The target was the GxxExxY protein from Planctomycetota.

Target sequence: MHENNHSPRGRRSVPLSDLDPALTEISRRVIGCAIETHKELGPGYPIDIYRKALMHELKHEEISHETDKPFKVEFDGEEIGTVTADMYVGDRFLLKLLADSNEVDGGARSELRATLRAADLELGLIINFGQRRLKDGLVRVLNPDALRDDDEYEEEDEHEYAAQAGEE

Starting minibinder sequence: DMLVFAFAAHFFSGTPAEMVRQLSLLEKALLADLEARGKSPETIERKIAEYRSFKARAEAYIAQ

In silico complex, binder last:
Amino acid sequence: MHENNHSPRGRRSVPLSDLDPALTEISRRVIGCAIETHKELGPGYPIDIYRKALMHELKHEEISHETDKPFKVEFDGEEIGTVTADMYVGDRFLLKLLADSNEVDGGARSELRATLRAADLELGLIINFGQRRLKDGLVRVLNPDALRDDDEYEEEDEHEYAAQAGEE
Amino acid sequence: DMLVFAFAAHFFSGTPAEMVRQLSLLEKALLADLEARGKSPETIERKIAEYRSFKARAEAYIAQ
Repeated sequence: MHENNHSPRGRRSVPLSDLDPALTEISRRVIGCAIETHKELGPGYPIDIYRKALMHELKHEEISHETDKPFKVEFDGEEIGTVTADMYVGDRFLLKLLADSNEVDGGARSELRATLRAADLELGLIINFGQRRLKDGLVRVLNPDALRDDDEYEEEDEHEYAAQAGEE
Repeated sequence: DMLVFAFAAHFFSGTPAEMVRQLSLLEKALLADLEARGKSPETIERKIAEYRSFKARAEAYIAQ
């Protein structure tokens, strides 16, 4: 389903999230778990340490999660491979987990967006635990193709403001 | 504190009034979700109280 590019919907004068509020609220709690994990450990560990600590926080918050979740990639109705999400959370969104001292790059964003397309999910979050402040390691990734008929057709903000909007 | 900054950076946009409305929508969505999943009244009270603490801090941030 890759065909909404012919309709320039124009920009919204009042930007509102098109995401289900329940999805947004779960993501808030997951970000909280990631912040706590990073606060306790600090940067510098391998990613497996942060993944396990994050799983402890998610369990304590009663947020369901699966690690290394595979999703099928189909072409012409035939499965041609799989892609794997680092974590599938709350039965609603995907995480990509990093422990890099460098900032998250476009390759990580493109990879997660492709995984979201394969999974037919709306939202992914990249969490890079290698930054001094966790907020600088968070990147929201949206898959506009997964917006459903249940919602009105509305213009979807891409991830243009990742890490930028915290400053007035 | 960091949670408010991180969440606002990625999930809020628009005017202060719009952001406050979003915070109220999220509270209602959380309540509805907990009820739909059959959580105990004790669990619901705890989760809602936690959310309201976050909401108050977020509203203070917006009001600056």

Every structure and every effect on binding reported here was predicted by calculation, and none was measured in an experiment.

## Round 1: position 30

Swapping binder leucine 30 to arginine was strongly disfavored by the calculation. Leu30, in the binder's second helix, had rested against target Glu25. The variant could not be placed reliably on the target, so no new contacts were available to explain the loss. The starting design remained the parent sequence.

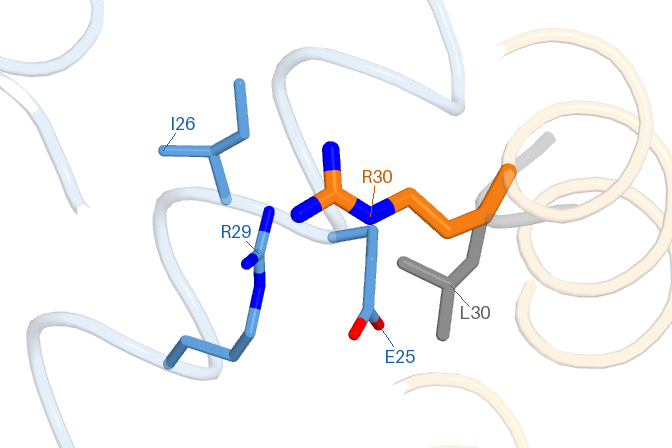
Leucine 30 (gray) to arginine (orange), laid onto the parent's pose, with target Glu25, Ile26 and Arg29 in blue. These views use one predicted model apiece and draw its polar contacts as dashes; some don't hold up in repeat predictions, and the text doesn't count them.

## Round 2: position 26

Binder leucine 26 to methionine, also in the second helix, was strongly favored. Leucine had contacted target Pro21 and Thr24; methionine kept both and reached Glu25 and Arg28 as well. Its longer, flexible chain probably fitted further along the target helix. Elsewhere, binder Ser13 gained a hydrogen bond to the backbone of target Leu16, while binder Tyr51 lost contact with target Glu25. This variant became the parent sequence.

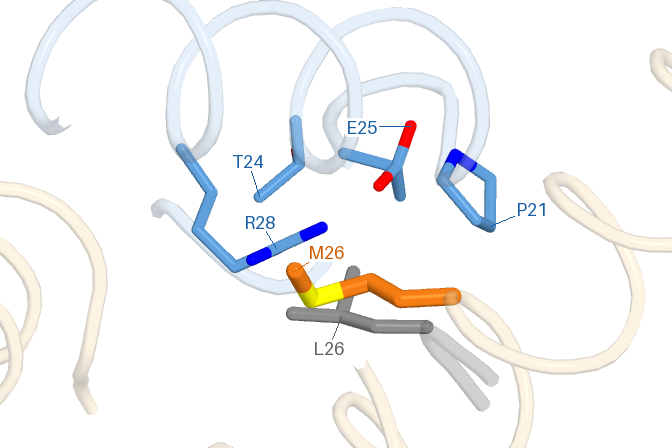
Leucine 26 to methionine, with target Pro21, Thr24, Glu25 and Arg28.

## Round 3: positions 10 and 12

Histidine 10 to glutamate and phenylalanine 12 to leucine were made together in the binder, and the calculation favored the pair. In the first helix, Glu10 kept histidine's packing against target Leu138 and Arg140 and its backbone hydrogen bond to Arg140. It added contact with target Val139 and hydrogen-bonded to the backbone of Arg140 in place of that of Leu138. Binder loop residue 12 only grazed target Leu16 in either form.

Binder Ser13 lost its hydrogen bond, and binder Met26 its contact with target Pro21. A better fit to the target strand may explain the gain, but neither swap was tested alone. Both were carried forward.

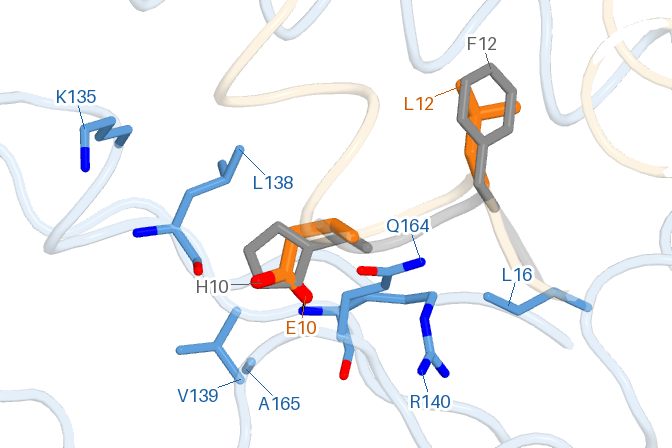
Histidine 10 to glutamate and phenylalanine 12 to leucine, with target residues including Leu16, Leu138, Val139 and Arg140.

## Round 4: position 30

Binder leucine 30 to arginine, now on the updated parent sequence, was heavily disfavored. Leucine's contact with target Glu25 again gave way to an uncertain placement of the binder, so the swaps adopted so far had not made arginine acceptable.

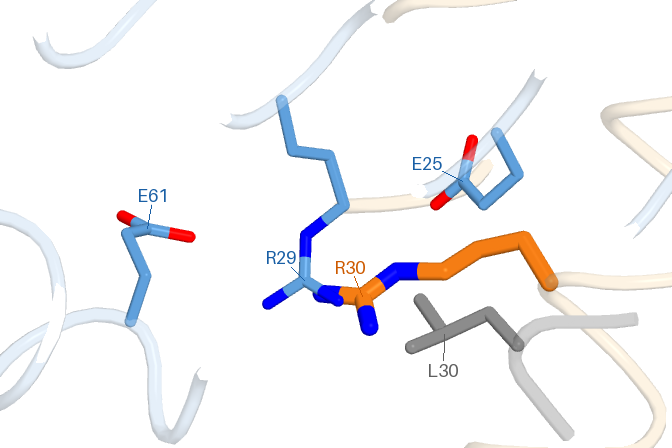
Leucine 30 to arginine, with target Glu25, Arg29 and Glu61.

## Round 5: position 30

Binder leucine 30 to histidine was disfavored by a wide margin. The polar ring may have been a poor substitute for leucine against target Glu25, although no dependable model of the complex emerged to support this. Leucine was kept.

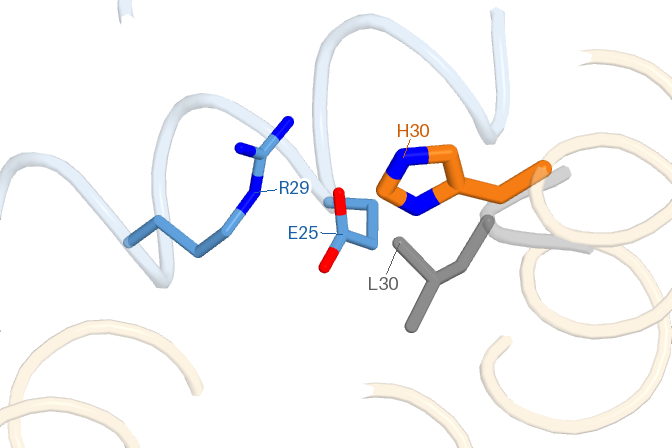
Leucine 30 to histidine, overlaid on the parent's pose beside target Glu25 and Arg29.

## Round 6: positions 18 and 54

The binder swaps glutamate 18 to leucine and phenylalanine 54 to aspartate were strongly disfavored together. Residue 18, in the second helix, went from brushing target Tyr161 to brushing Ser17. In the third helix, Phe54 had lain against target Arg28, whereas aspartate found no lasting partner despite its complementary charge.

The binder shifted, its Asp33 forming a salt bridge with target Arg29 while its Met2 left target Ile35 and Lys135 and its Ala6 left Lys135. Losing the aromatic ring seemed the likelier cause, though this was not isolated. Neither swap was kept.

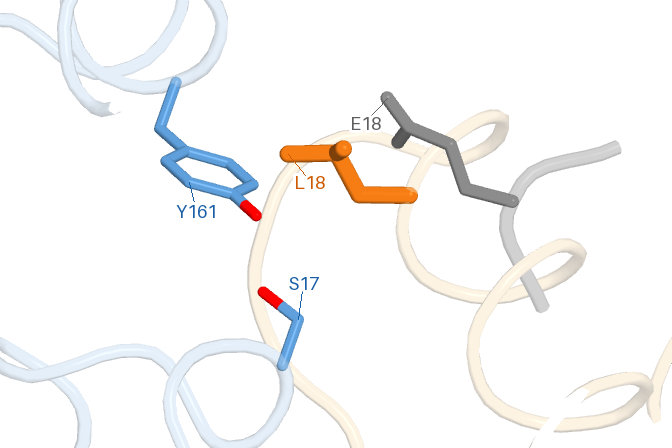
Glutamate 18 to leucine, with target Ser17 and Tyr161.

## Round 7: position 30

Changing binder leucine 30 to lysine gave a variant that the calculation sharply disfavored. Lysine could in principle pair with target Glu25, which leucine had touched, but no trustworthy arrangement was predicted. An opposite charge alone was apparently insufficient, and the parent sequence stood.

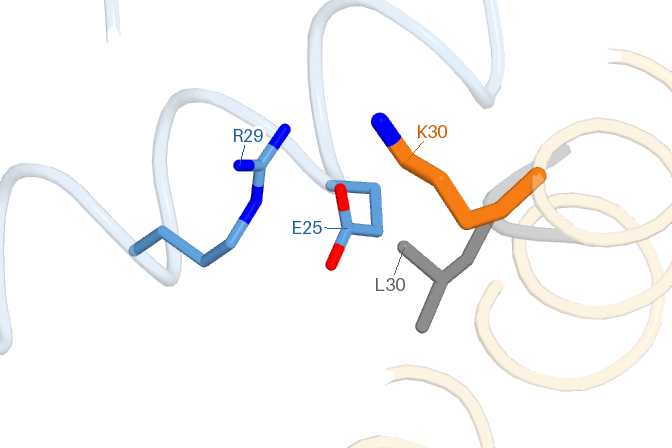
Leucine 30 to lysine, superimposed on the parent's pose near target Glu25 and Arg29.

## Round 8: positions 2 and 7

Methionine 2 to tryptophan with phenylalanine 7 to aspartate, both in the binder's first helix, was strongly disfavored. Met2 had contacted target Ile35, Arg133 and Lys135, but tryptophan held no steady contact. Phe7 had covered target Thr24 and Arg28, while aspartate only skimmed Ile31 and Ile35.

As the binder moved, its Leu3 came off those isoleucines and its Glu10 lost the hydrogen bond to the target Arg140 backbone. Added bulk, a charge on the nonpolar face, or both could have been responsible. The pair was dropped.

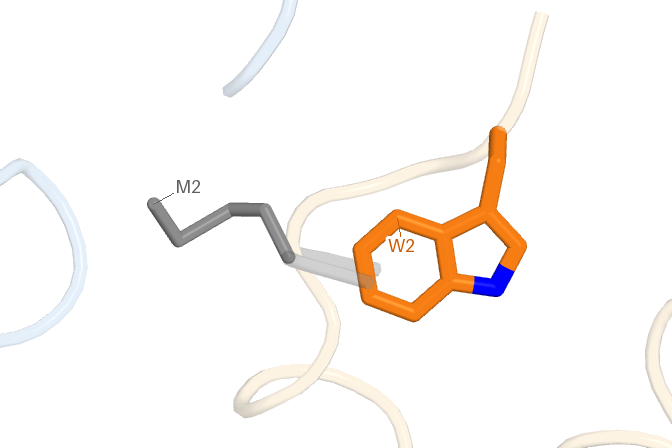
Methionine 2 to tryptophan, with the old binder laid onto the new pose and no target residue close enough to draw.

## Round 9: position 5

Binder phenylalanine 5 to glutamate left the calculated ranking essentially unchanged. This first-helix residue went from a glancing contact with target Lys135 to a salt bridge with it. Such a pair may gain little over leaving both charges in water. The parent sequence retained Phe5.

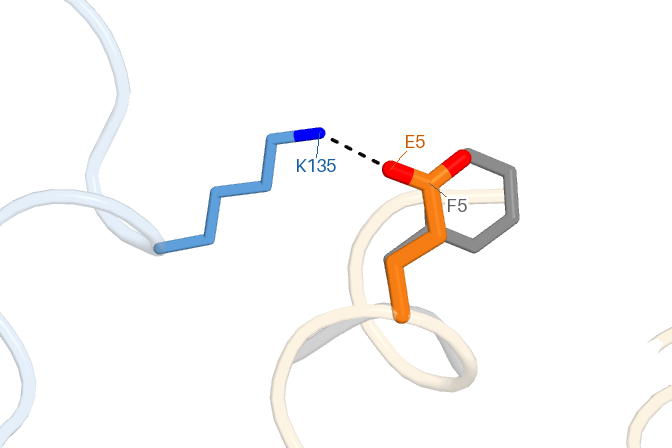
Phenylalanine 5 to glutamate, with target Lys135.

## Round 10: positions 30 and 39

Binder leucine 30 to serine plus lysine 39 to histidine was heavily disfavored. Leu30 had packed against target Glu25, and Lys39, in a binder loop, had formed a salt bridge with target Glu62. A small serine and a mostly neutral histidine could have weakened both interactions, but the variant's placement was too uncertain to tell. Both swaps were set aside.

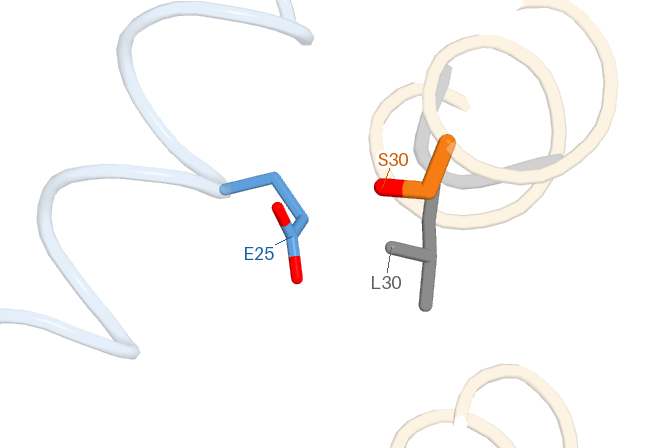
Leucine 30 to serine, laid onto the parent's pose next to target Glu25.

## Round 11: positions 6 and 30

Alanine 6 to leucine was combined with leucine 30 to arginine in the binder, and the calculation strongly disfavored the result. Ala6, in the first helix, had sat against target Lys135; the larger leucine made no stable contact. Arg30 touched target Glu25 and Arg29, the latter a like charge.

The binder shifted, and its Arg37 gained a hydrogen bond to the backbone of target Glu62, but its Glu10 lost both packing and hydrogen bonding with target Arg140. Arg30 alone had already fared badly, so the cost of Leu6 was unclear. Neither was adopted.

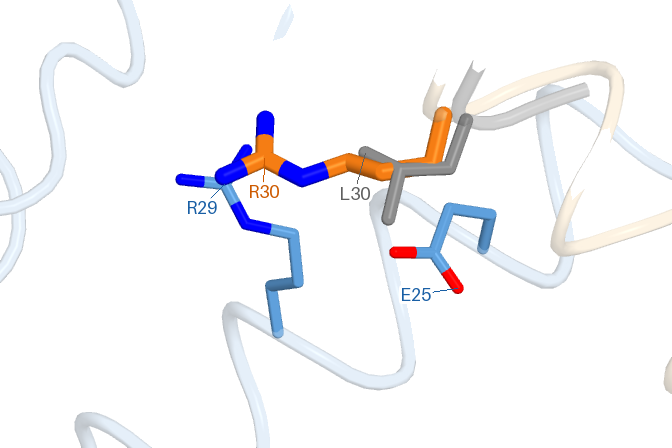
Leucine 30 to arginine, with target Glu25 and Arg29.

## Round 12: positions 5 and 25

Together, binder phenylalanine 5 to isoleucine and leucine 25 to proline were sharply disfavored. Phe5 had scarcely reached target Lys135, while Leu25 had leaned on target Pro21. No reliable complex was obtained. Proline lacks the backbone hydrogen a helix relies on and may have disrupted the second helix, though its effect was not separated. The parent sequence stayed.

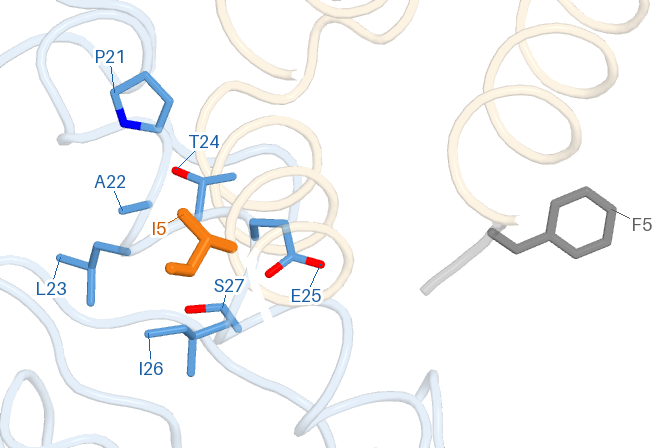
Phenylalanine 5 to isoleucine, overlaid on the parent's pose, with target Pro21 through Ser27.

## Round 13: position 9

Binder alanine 9 to isoleucine was disfavored by a large margin. Ala9, in the first helix, had no consistent target contact. Isoleucine met target Arg28, but with the binder in a different pose, suggesting that the branched side chain did not suit the original arrangement. Alanine was retained.

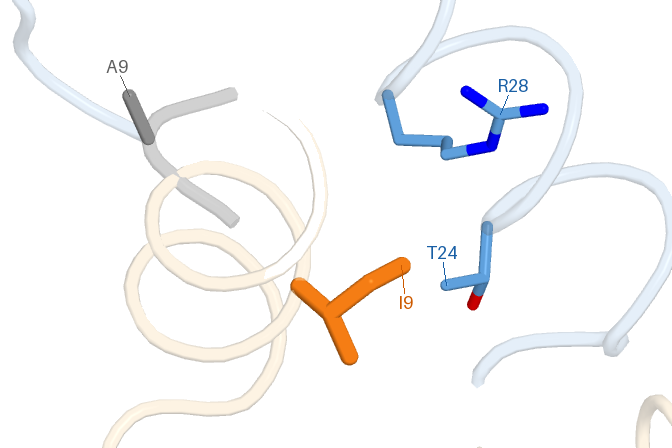
Alanine 9 to isoleucine, with the old binder laid onto the new pose near target Thr24 and Arg28.

## Round 14: positions 5 and 30

Phenylalanine 5 to glutamate was combined with leucine 30 to arginine in the binder, and the calculation favored the result. Glu5 replaced a marginal contact with a salt bridge to target Lys135. Arg30 preserved leucine's packing against target Glu25, formed a salt bridge with it and contacted Arg29, despite lying near the positive charges of target Arg28 and Arg29.

On this same parent sequence, Glu5 alone had been neutral and Arg30 alone strongly disfavored. Glu5 perhaps steadied the pose or offset the added positive charge, but the contacts did not settle why they worked together. Both entered the parent sequence.

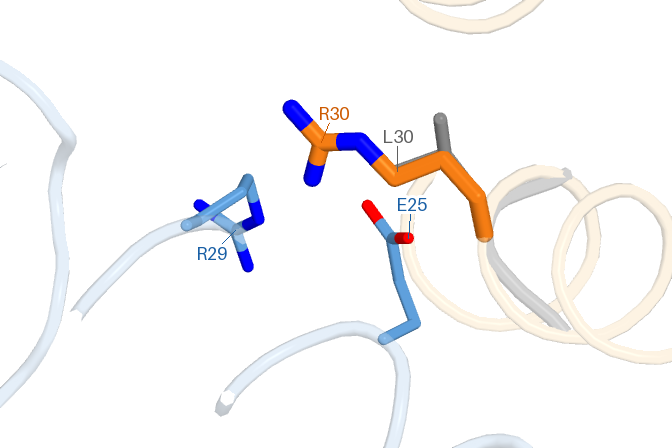
Leucine 30 to arginine, with target Glu25 and Arg29.

## Round 15: positions 7 and 51

Binder phenylalanine 7 to glutamine and tyrosine 51 to aspartate were heavily disfavored as a pair. Phe7 had rested on target Thr24 and Arg28, and Tyr51, from the third helix, on target Glu25 and Arg28. The variant had no well-defined position, possibly because short polar groups could not replace the rings around Arg28. The swaps were not tested separately, and both were discarded.

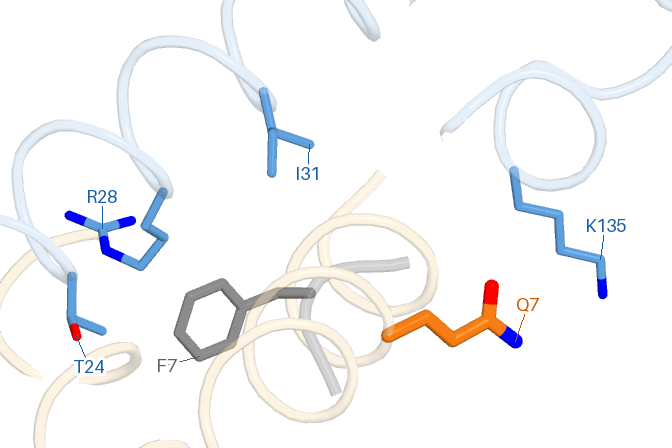
Phenylalanine 7 to glutamine, with target Thr24, Arg28, Ile31 and Lys135.

## Round 16: position 26

Swapping binder methionine 26 to threonine was strongly disfavored by the calculation. Methionine had spanned target Thr24, Glu25 and Arg28, whereas the variant could not be positioned with confidence. Short, branched threonine probably lacked the reach, consistent with methionine's earlier advantage over leucine. Met26 remained.

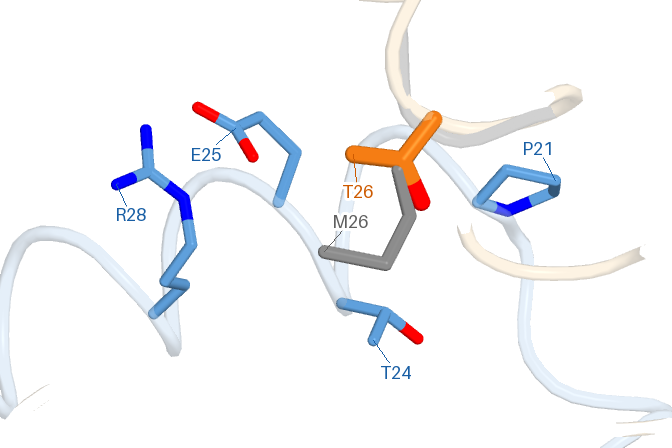
Methionine 26 to threonine, laid onto the parent's pose, with target Pro21, Thr24, Glu25 and Arg28.

## Round 17: positions 2 and 37

The binder swaps methionine 2 to glycine and arginine 37 to lysine were sharply disfavored. Met2 had engaged target Ile35, Arg133 and Lys135, while Arg37, in the second helix, only grazed target Glu62. The predicted complex was unreliable. Glycine, which removes the side chain and loosens helices, was the more plausible but unproven cause. Neither swap was kept.

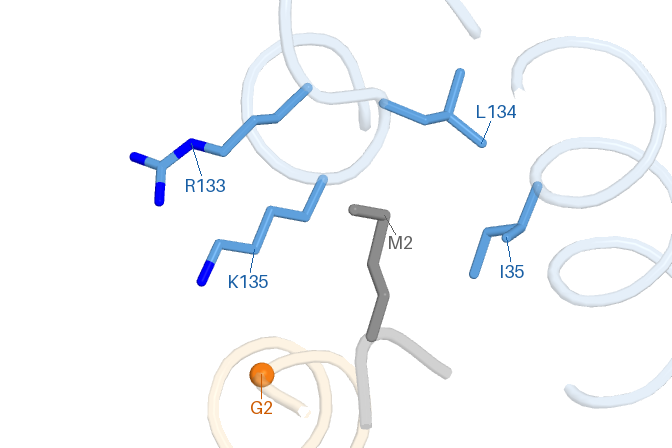
Methionine 2 to glycine, overlaid on the parent's pose, with target Ile35, Arg133, Leu134 and Lys135.

## Round 18: position 11

Binder phenylalanine 11 to aspartate was strongly disfavored. From the first helix, the ring had nestled among target Leu19, Thr24, Ser27, Ile31, Leu123, Leu125 and Arg140. Aspartate yielded no credible placement, presumably because a small charged group could not fill this largely hydrophobic pocket. The parent sequence was unchanged.

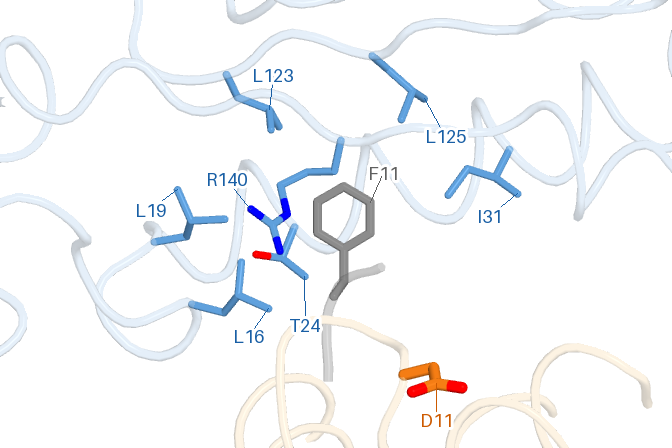
Phenylalanine 11 to aspartate, laid onto the parent's pose, with target residues including Leu19, Ile31, Leu123, Leu125 and Arg140.

## The resulting design

The best design came from round 14 and was strongly favored over the start. It carried Glu5, Glu10, Leu12, Met26 and Arg30.

Final sequence: DMLVEAFAAEFLSGTPAEMVRQLSLMEKARLADLEARGKSPETIERKIAEYRSFKARAEAYIAQ

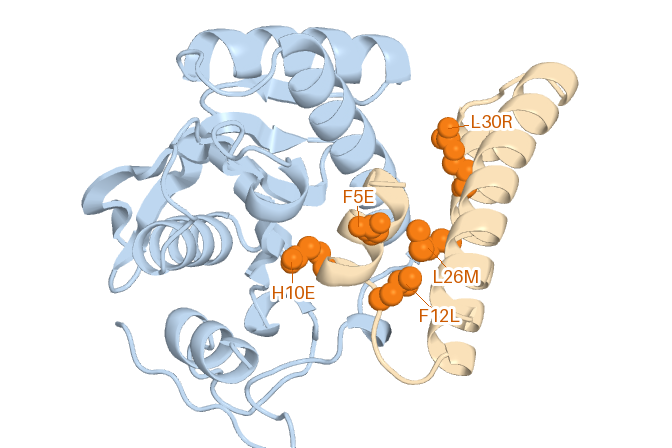
The final complex, with the target pale blue, the binder pale orange and side chains that differ from the start as orange spheres.

## What this target wants from a binder

The predictions favored a largely nonpolar binder face along the target helix from Pro21 to Ile35. Binder Phe11 filled the pocket between that helix and the target's strands, while binder Phe7, Tyr51 and Phe54 set aromatic rings around target Arg28. Binder position 26 preferred long, flexible methionine, the clearest gain from a single swap. Binder Met2 and Leu3 covered target Ile35, and small alanines remained at binder positions 6 and 9.

Polar contacts completed the favored model: binder Glu10 hydrogen-bonded to the target strand at Arg140, and binder Glu5, Arg30 and Lys39 paired with target Lys135, Glu25 and Glu62, respectively. Arg30 was favored only alongside Glu5; otherwise leucine was the best residue tried there.

The predictions argued against replacing interface aromatics with small polar or acidic residues, shortening binder residue 26 or enlarging residue 9. Proline or glycine in the binder's helices also looked unfavorable, although that evidence came only from paired swaps.